User: The target is a GFA family protein from Pseudomonadota.

Target sequence: MSNSSNQAYRVHTGNCLCGAVRYKVTGPLRDVVNCHCSLCRKFHGHYGAYTAAPRENVFIKNENNLLAWYRGMNNHARRGFCVVCGSSLFWDLEDAATLSIAVGTLDQPTGLHTTTHIYTVDKGDYYNLSEGLQELPKGLGASKYSVS

Starting minibinder: DLKEELREAFEKDPEEFHKRFAKALKTSSLPKNARRFMKALLRAVARGESRIEDLLDMLDDIPDDAPAFARRVLQ

Predicted complex (target, then binder):
């Protein structure tokens, strides 16, 4: 297994569990961020782990139109998943320059490292953050966390 | 095969290959998502950040368009 010998080649591939939705990503990927917000916990069954790339650097091969999107009533972003196997693939804030990619759907080796936890105020009570990573209580705004 | 001819053209003159490939992308009727991604890959290859093979492998993802596109680059 090569950890770093192919870092000069920046094309990554990935797919959902069943292979119905596939993608390629070129160029550098952002460090992995773990989001502990309640939406991520409910969508993933645990916190969500995401990398990201500029939209133009992502090629999605969506045979048979099996990539679906969920957007809740008060959500600013949509969540892409495979309708066949349920794999979460993308988090997509419309008008943002980047697309977030569920890091577990990338083929290894990724060359990526997790650096940050966000929305730790919403962390599930059944696990600990044992690594010395940056922890941010919030991410996108404070209104959902207010005690009022 | 068309990938091999394109790879040979790249190896012979990378700057001329880049110009021809970019022109072919600009004038092509390729699917929008493939064209956008291939533009990004072409830039990465020019910067030495991706291999030429990564770009040429996109022909496998546009099989109906690949022969005409490749010939446009090579002419």
């Amino acid at each position: 297994m090569s950890n770093s010998s192919n870092q000069a080649y920046r094309v990554h591939t990935g797919n959902c569990l069943c292979g119905a939705v596939r993608y390629k990503v070129t160029g550098p990927l952002r460090d992995v961020v773990n989001c502990h917000c309640s939406l991520c916990r409910k969508f993933h069954g645990h916190y969500g782990a995401y990398t990201a790339a500029p939209r133009e650097n992502v090629f999605i091969k969506n045979e048979n139109n099996l990539l679906a999107w969920y957007r809740g009533m008060n959500n600013h972003a949509r969540r892409g998943f495979c309708v066949v196997c349920g794999s979460s693939l993308f988090w997509d804030l419309e008008d943002a320059a980047t697309l977030s990619i569920a890091v577990g759907t990338l083929d290894q080796p990724t060359g990526l490292h997790t650096t940050t936890h966000i929305y730790t105020v919403d962390k599930g009570d059944y696990y600990n953050l044992s690594e010395g990573l940056q922890e941010l209580p919030k991410g996108l705004g404070a209104s959902k966390y207010s005690v009022s | 095969d068309l990938k091999e001819e394109l790879r040979e053209a790249f190896e012979k003159d990378p700057e001329e290959f880049h110009k021809r490939f970019a022109k072919a992308l600009k004038t092509s009727s390729l699917p929008k998502n493939a064209r956008r991604f291939m533009k990004a890959l072409l830039r990465a290859v020019a910067r030495g950040e991706s291999r030429i093979e990564d770009l040429l492998d996109m022909l496998d993802d546009i099989p109906d368009d690949a022969p005409a596109f490749a010939r446009r680059v090579l002419q």

All structures and binding outcomes here come from computational prediction, not measurement.

In the binder's third helix, Arg36 rests on target Glu56 and Ala44 grazes target Thr26. Identify the impact of Arg36Gln with Ala44Tyr on binding.

Reply: Predicted binding strength increases greatly, and this design becomes the reference. Gln36 only brushes Glu56, but Tyr44 packs against target Tyr9, Thr26, Gly27 and Asn57, hydrogen-bonding to Asn57. Binder Ala40 and Glu49 also gain contacts. The ring plausibly covers surface that alanine cannot reach, though the two mutations aren't separated.

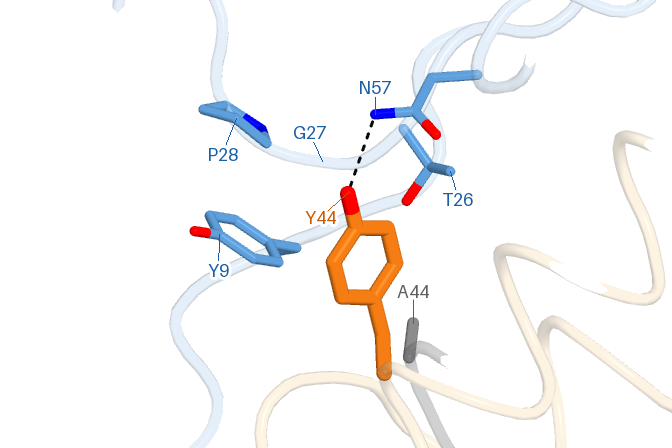
Ala44Tyr near target Tyr9, Thr26 and Asn57, with the old side chain gray, the new one orange and target residues blue. Each close-up shows one of several predicted models, with close polar atoms joined by dashes; a bond that most other predictions lack is treated as absent in the text.

User: Could Lys39Arg, Glu49Asp, Ser50Gly and Leu56Val weaken the interaction? Loop residues Glu49 and Ser50 hydrogen-bond to the target backbone, at Ala8 and Tyr9 for the former and Tyr9 for the latter. The other two make no steady contact.

Reply: Unlikely; they are predicted to strengthen it, giving a new reference. Asp49 hydrogen-bonds to target Asn6 and packs on Tyr9, while Gly50 makes little contact. Binder Arg47 and Asp54 gain hydrogen bonds to target Tyr9 and the Val11 backbone, though binder Arg51 nears the like-charged target Arg10. Perhaps the loop settles more comfortably.

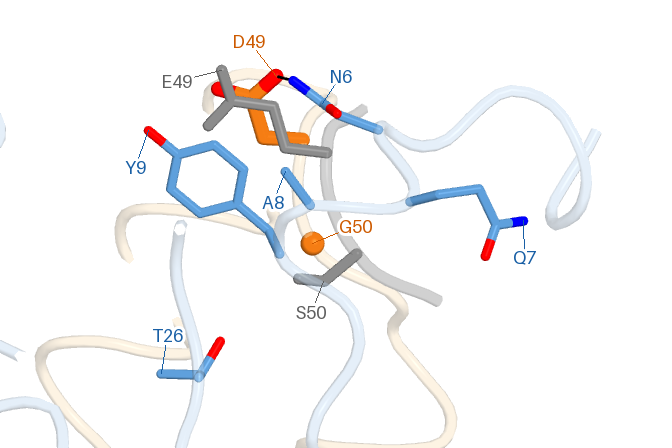
Glu49Asp and Ser50Gly near target Asn6, Ala8 and Tyr9.

User: Gln36 grazes target Glu56, and Gly50 grazes target Ser5 and Tyr9. Tighter or looser binding after Gln36Asn and Gly50Tyr?

Reply: Much looser, by prediction, so the reference stays. No reliable bound arrangement emerges. A bulky ring may crowd the loop, although the shorter side chain at 36 could contribute.

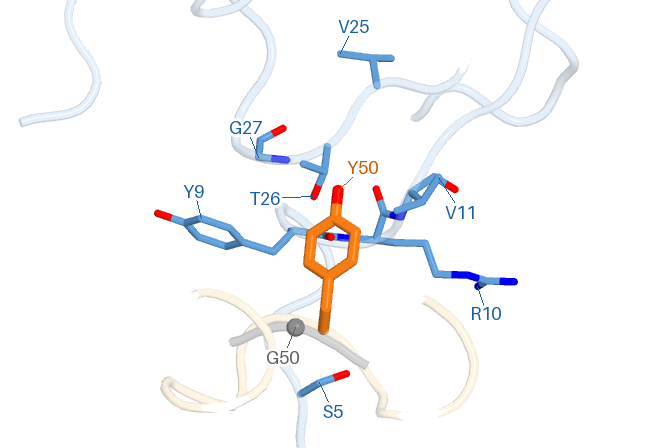
Gly50Tyr overlaid on the reference pose near target Tyr9, Arg10 and Val11.

User: In the fourth helix, Asp54 packs on target Val11 and hydrogen-bonds to its backbone, while Met58 lies against target Phe59. Does binding get worse or better with Asp54Phe and Met58Ala?

Reply: Far worse, the prediction says, and the binder has no dependable placement. Phenylalanine cannot make aspartate's hydrogen bond, and alanine offers Phe59 less greasy surface. Either loss could matter.

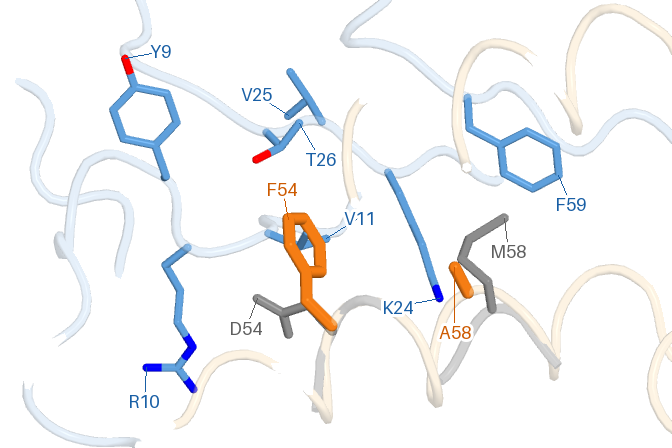
Asp54Phe and Met58Ala overlaid on the reference pose near target Val11 and Phe59.

User: I'm worried Asn33Gly, Ala34Leu, Gly48Ser and Arg51Asp might wreck binding. Should I be? Asn33 packs on target Phe59 and hydrogen-bonds to the Ile60 backbone. Ala34 brushes Phe59, Gly48 brushes target Ser4 through Asn6, and Arg51 lies against target Arg10.

Reply: Yes, binding is predicted to worsen sharply, with no trustworthy complex. Aspartate should suit Arg10's positive charge, but any benefit is apparently outweighed. Glycine at 33 removes a hydrogen-bonding side chain and may loosen the helix.

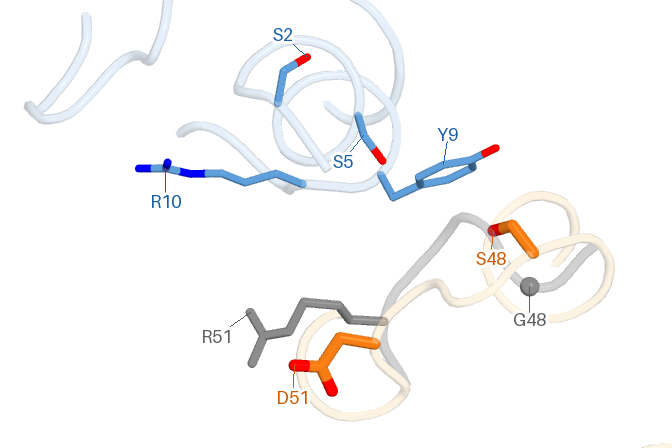
Arg51Asp and Gly48Ser near target Ser5, Tyr9 and Arg10.

User: Identify the impact of Ala34Leu with Asp49Gly. Ala34 skims target Phe59; Asp49 hydrogen-bonds to target Asn6 and packs on Tyr9.

Reply: Predicted binding strength falls steeply. Leu34 packs on Phe59, but binder Met58 loses that contact, and Gly49 hardly reaches the target. Binder Arg47 loses its hydrogen bond, and Tyr44 shifts its packing from target Asn57 to Gly27. Leucine may displace methionine while the loop loses its grip.

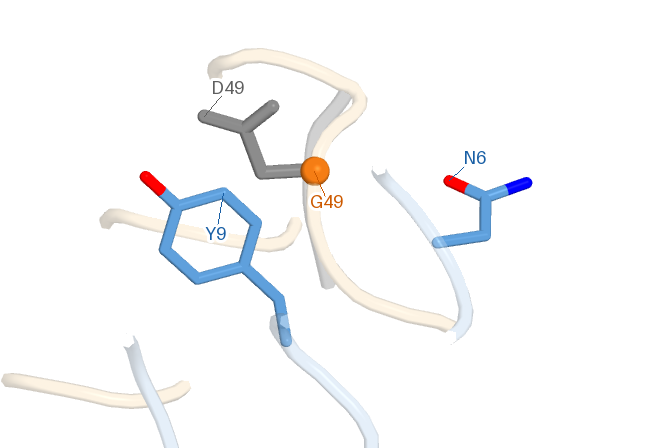
Asp49Gly near target Asn6 and Tyr9.

User: Could Glu8Lys and His18Ala weaken the interaction? They sit in the binder's first and second helices, without steady target contact.

Reply: Unlikely; the prediction is stronger binding, and this becomes the reference. Neither new residue engages the target, and binder Asp49 even loses a hydrogen bond to target Asn6. The contacts don't explain the gain; an effect on the binder's own fold is possible.

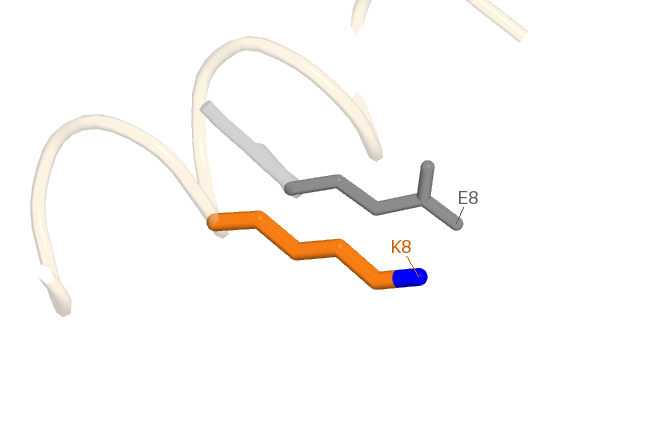
Glu8Lys, with no target residue close enough to draw.

User: Leu41 packs on target Val11 and Thr26, while Arg51 now just grazes target Arg10. Tighter or looser after Leu41Lys and Arg51Leu?

Reply: Predicted to be much looser, with no convincing docking. Lysine would put a charge where leucine makes nonpolar contact, which is usually costly, although Arg51Leu may share responsibility.

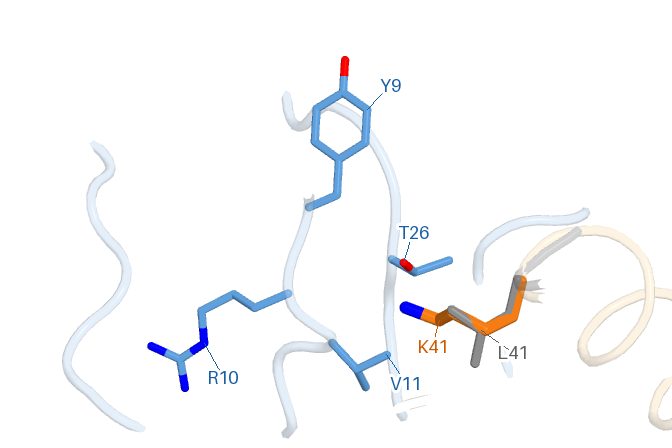
Leu41Lys overlaid on the reference pose near target Val11 and Thr26.

User: Is binding worse or better with Asn33Tyr and Gly50Leu? Asn33 contacts target Phe59 and the Ile60 backbone; Gly50 skims target Tyr9.

Reply: Much worse, as modelled. Tyr33 keeps the Phe59 contact but lacks the hydrogen bond. Leu50 packs on target Tyr9, Arg10 and Val11, yet binder Leu41 loses Val11, Asp54 loses its hydrogen bond there, and Phe37 loses target Val25. Leucine may wedge the surfaces apart.

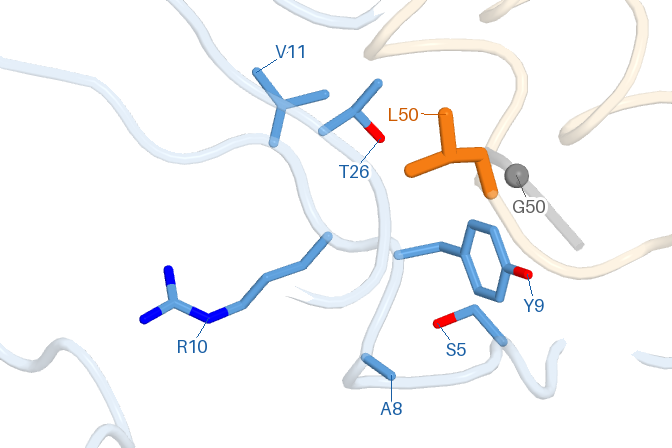
Gly50Leu near target Tyr9, Arg10 and Val11.

User: Should I worry that Ile52Val and Asp65Glu might wreck binding? These residues, in the fourth and fifth helices, have no lasting target contact.

Reply: No, predicted binding is about the same, and the reference stays. Both mutations are conservative, and neither new side chain engages the target.

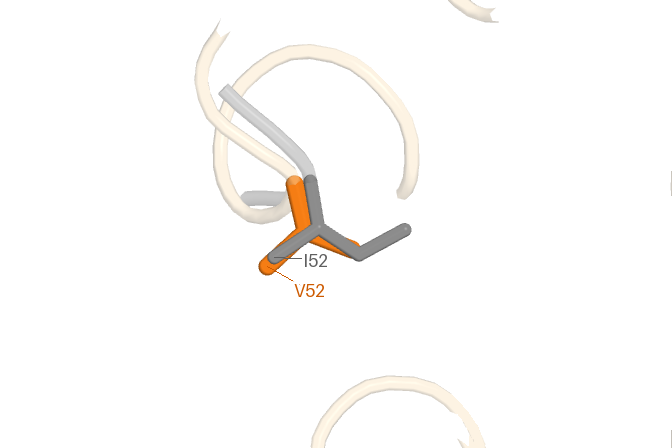
Ile52Val, with no target residue within drawing range.

User: Identify the impact of Ala34Val, Phe37Tyr, Ala40Val and Asp61Ser. Ala34 now packs on target Phe59, and Ala40 on target Glu56. Phe37 nestles among target Val11, Lys24 through Thr26 and Asn57 through Phe59. Asp61 touches Phe59 and forms salt bridges with target Lys24 and Lys61.

Reply: Predicted binding strength drops greatly, leaving the pose uncertain. Serine cannot form those salt bridges, tyrosine adds a hydroxyl in close quarters, and the branched valines may crowd the interface. Their effects can't be separated.

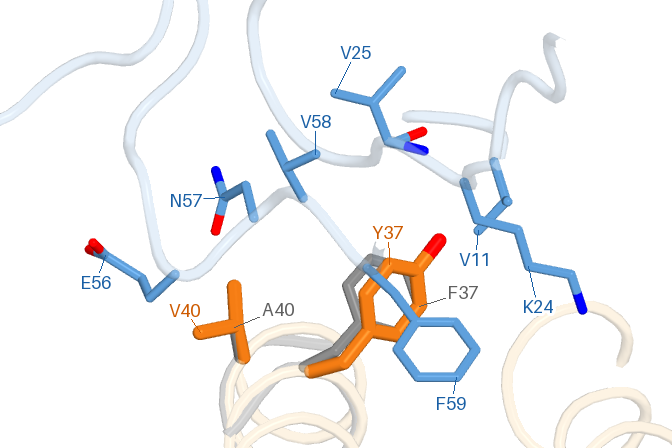
Phe37Tyr and Ala40Val overlaid on the reference pose near target Lys24, Glu56 and Phe59.

User: Could Asn33His, Gln36Pro, Asp49Gln and Gly50Leu weaken the interaction? Asn33 meets target Phe59 and Ile60, Gln36 grazes target Glu56, and Asp49 packs on target Tyr9, which Gly50 brushes.

Reply: Yes, the predicted weakening is large. His33 only skims Phe59, without the hydrogen bond. Pro36 packs on Glu56 but may strain the helix, and Gln49 keeps Tyr9. Leu50 presses on target Arg10 and Val11, and again binder Leu41 loses Val11 and Asp54 its hydrogen bond, supporting the wedge idea.

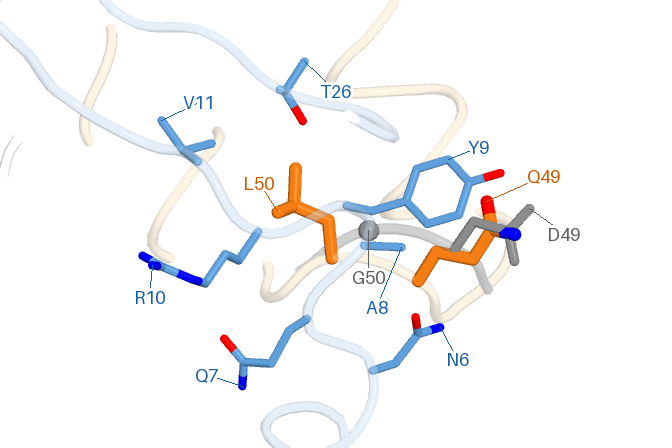
Asp49Gln and Gly50Leu near target Tyr9, Arg10 and Val11.

User: Tighter or looser after Phe37Tyr, Leu41Lys, Tyr44Phe and Asp49Asn? Phe37 and Leu41 both touch target Val11 and Thr26, Tyr44 hydrogen-bonds to target Asn57, and Asp49 rests on target Tyr9.

Reply: Far looser in the prediction, which finds no firm placement. The third helix gains polar groups at two nonpolar contacts and loses a hydrogen-bonding hydroxyl, any of which might hurt.

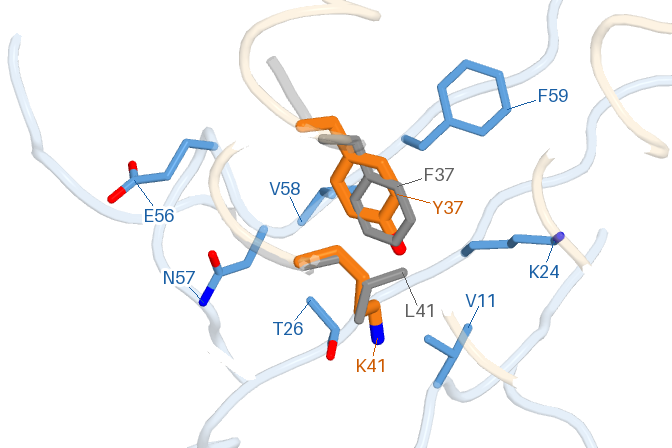
Phe37Tyr and Leu41Lys overlaid on the reference pose near target Val11, Thr26 and Phe59.

User: Is binding worse or better with Asn33Tyr, Ala34Gln, Tyr44Phe and Asp54Gln? Ala34 touches target Phe59, while Asn33, Tyr44 and Asp54 hydrogen-bond to target Ile60, Asn57 and Val11, respectively.

Reply: Predicted to be far worse, without a reliable pose. Three hydrogen-bonding residues change together. Glutamine can still form such bonds, but its extra length may not suit position 54.

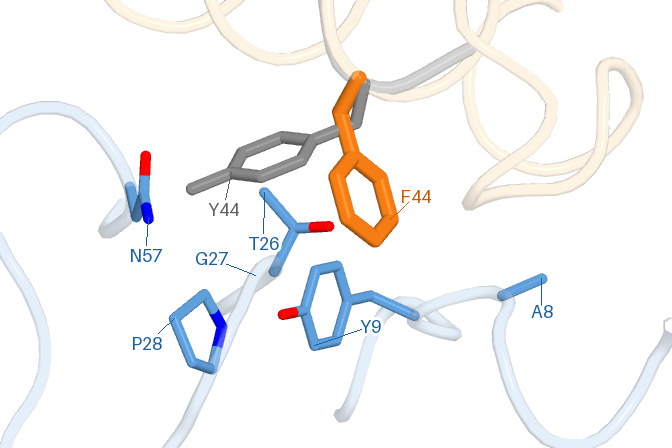
Tyr44Phe overlaid on the reference pose near target Tyr9, Thr26 and Asn57.

User: I'm worried about Gln36Met with Tyr44Phe. Should I be? Gln36 skims target Glu56; Tyr44 lies on target Tyr9 and Thr26 and hydrogen-bonds to Asn57.

Reply: Yes, binding is predicted to deteriorate badly, with no credible complex. Since Gln36 contributes little contact, the missing tyrosine hydroxyl is the natural suspect, but Met36 isn't ruled out.

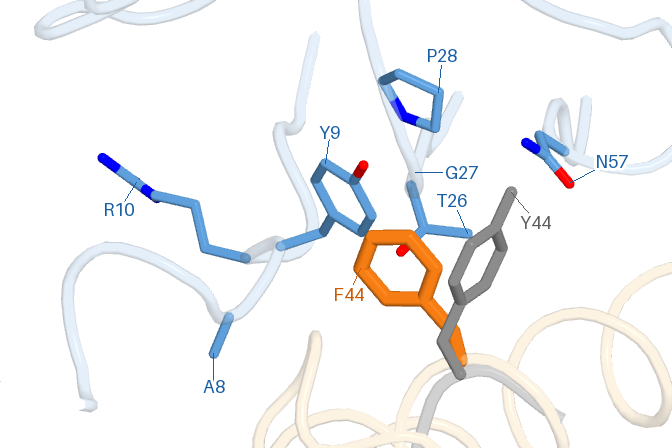
Tyr44Phe superimposed on the reference pose beside target Tyr9, Gly27 and Asn57.

User: Identify the impact of Ala34Val, Phe37Val, Tyr44Asp and Asp61Glu. Ala34, Phe37 and Asp61 all touch target Phe59, Asp61 pairs with the target lysines, and Tyr44 covers target Tyr9, Thr26 and Asn57.

Reply: Predicted binding strength decreases greatly, and the binder's position becomes unclear. Replacing both aromatic rings with short side chains probably removes much of the packing surface.

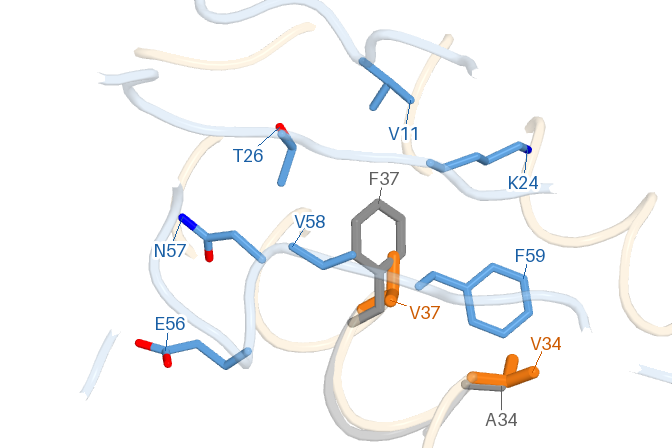
Phe37Val and Ala34Val overlaid on the reference pose near target Val11, Lys24 and Phe59.

User: Could Leu41Met and Asp57Ser weaken the interaction? Leu41 sits against target Val11 and Thr26, and Asp57 grazes target Lys24.

Reply: Yes, severely according to the prediction, which yields no dependable pose. The contacts don't readily explain so large a loss. Leucine's branched shape may matter, or Asp57's negative charge near Lys24.

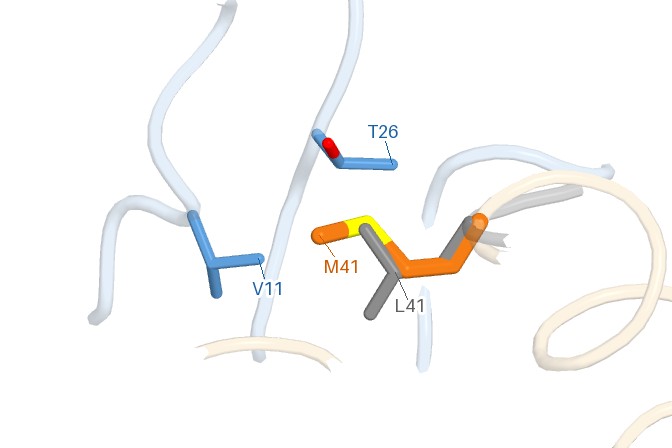
Leu41Met near target Val11 and Thr26.

User: Tighter or looser after Arg39Lys and Tyr44Ala? Arg39 has no steady contact, while Tyr44 engages target Tyr9, Thr26 and Asn57.

Reply: Looser, as predicted binding goes. Lys39 makes no steady contact either, and Ala44 keeps only Tyr9, so the lost tyrosine probably explains it. The drop is milder than in the Phe44 designs, suggesting that their collapse involves more than the missing hydroxyl.

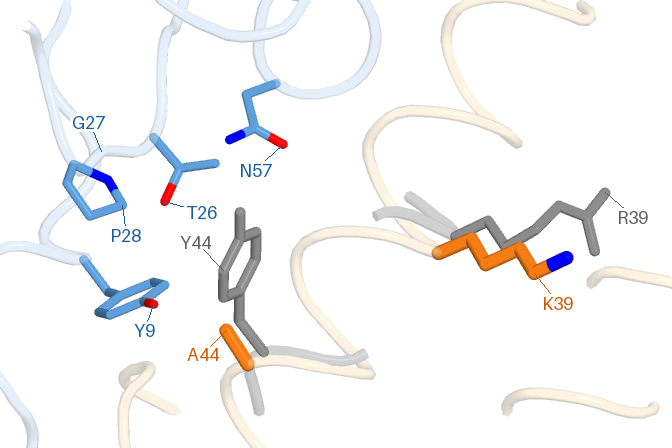
Tyr44Ala and Arg39Lys, with target Tyr9, Thr26 and Asn57 drawn.

User: Is binding worse or better with Ala40Asn and Asp61Glu? Ala40 packs on target Glu56; Asp61 touches target Phe59 and pairs with Lys24 and Lys61.

Reply: Predicted to be worse, despite added polar contacts. Asn40 hydrogen-bonds to target Asn57 and the Glu56 backbone, and Glu61 adds a salt bridge to target Arg22. However, binder Leu41 loses target Thr26. The larger side chains may nudge the helix away from its best packing.

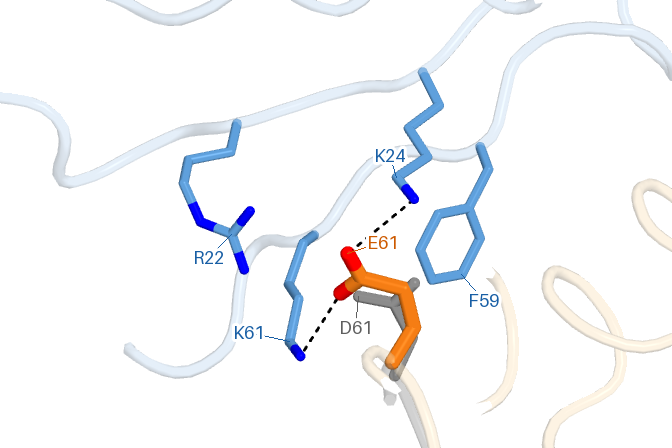
Asp61Glu near target Arg22, Lys24, Phe59 and Lys61.

User: Which design is best overall?

Reply: The reference established by Glu8Lys and His18Ala, which also carries Arg36Gln, Lys39Arg, Ala44Tyr, Glu49Asp, Ser50Gly and Leu56Val. It is predicted to bind far better than the start, with a confidently modelled interface.

Final sequence: DLKEELRKAFEKDPEEFAKRFAKALKTSSLPKNARQFMRALLRYVARGDGRIEDLVDMLDDIPDDAPAFARRVLQ

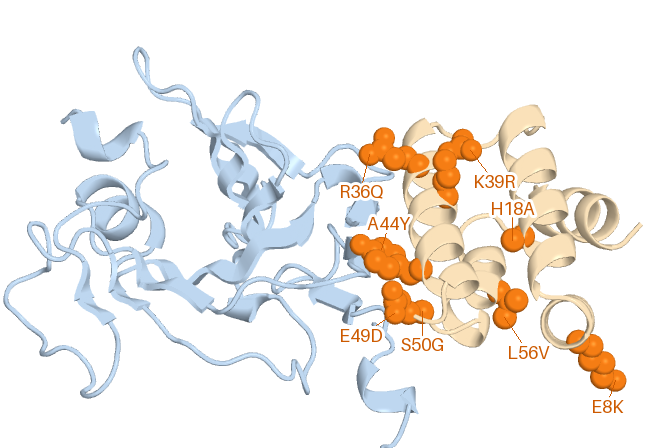
The final complex, with the target pale blue, the binder pale orange and side chains differing from the start as orange spheres.

User: What does this target want from a binder?

Reply: The predictions favor a helix presenting phenylalanine at 37 to the target strands around Lys24 and Phe59, leucine at 41 against target Val11 and Thr26, and tyrosine at 44 to cover target Tyr9 and hydrogen-bond to Asn57. Small alanines at 34 and 40 and Met58, against target Phe59, complete the packing.

Around that, they favor short polar side chains: binder Asn33 and Asp54 for the target backbone at Ile60 and Val11, Asp49 beside target Tyr9, and Asp61 for target Lys24 and Lys61.

They disfavor bulk at 50, charge at 41, loss of the aromatic rings, and new contacts gained at the expense of existing packing. Because mutations always come in groups here, each single-position preference remains an inference.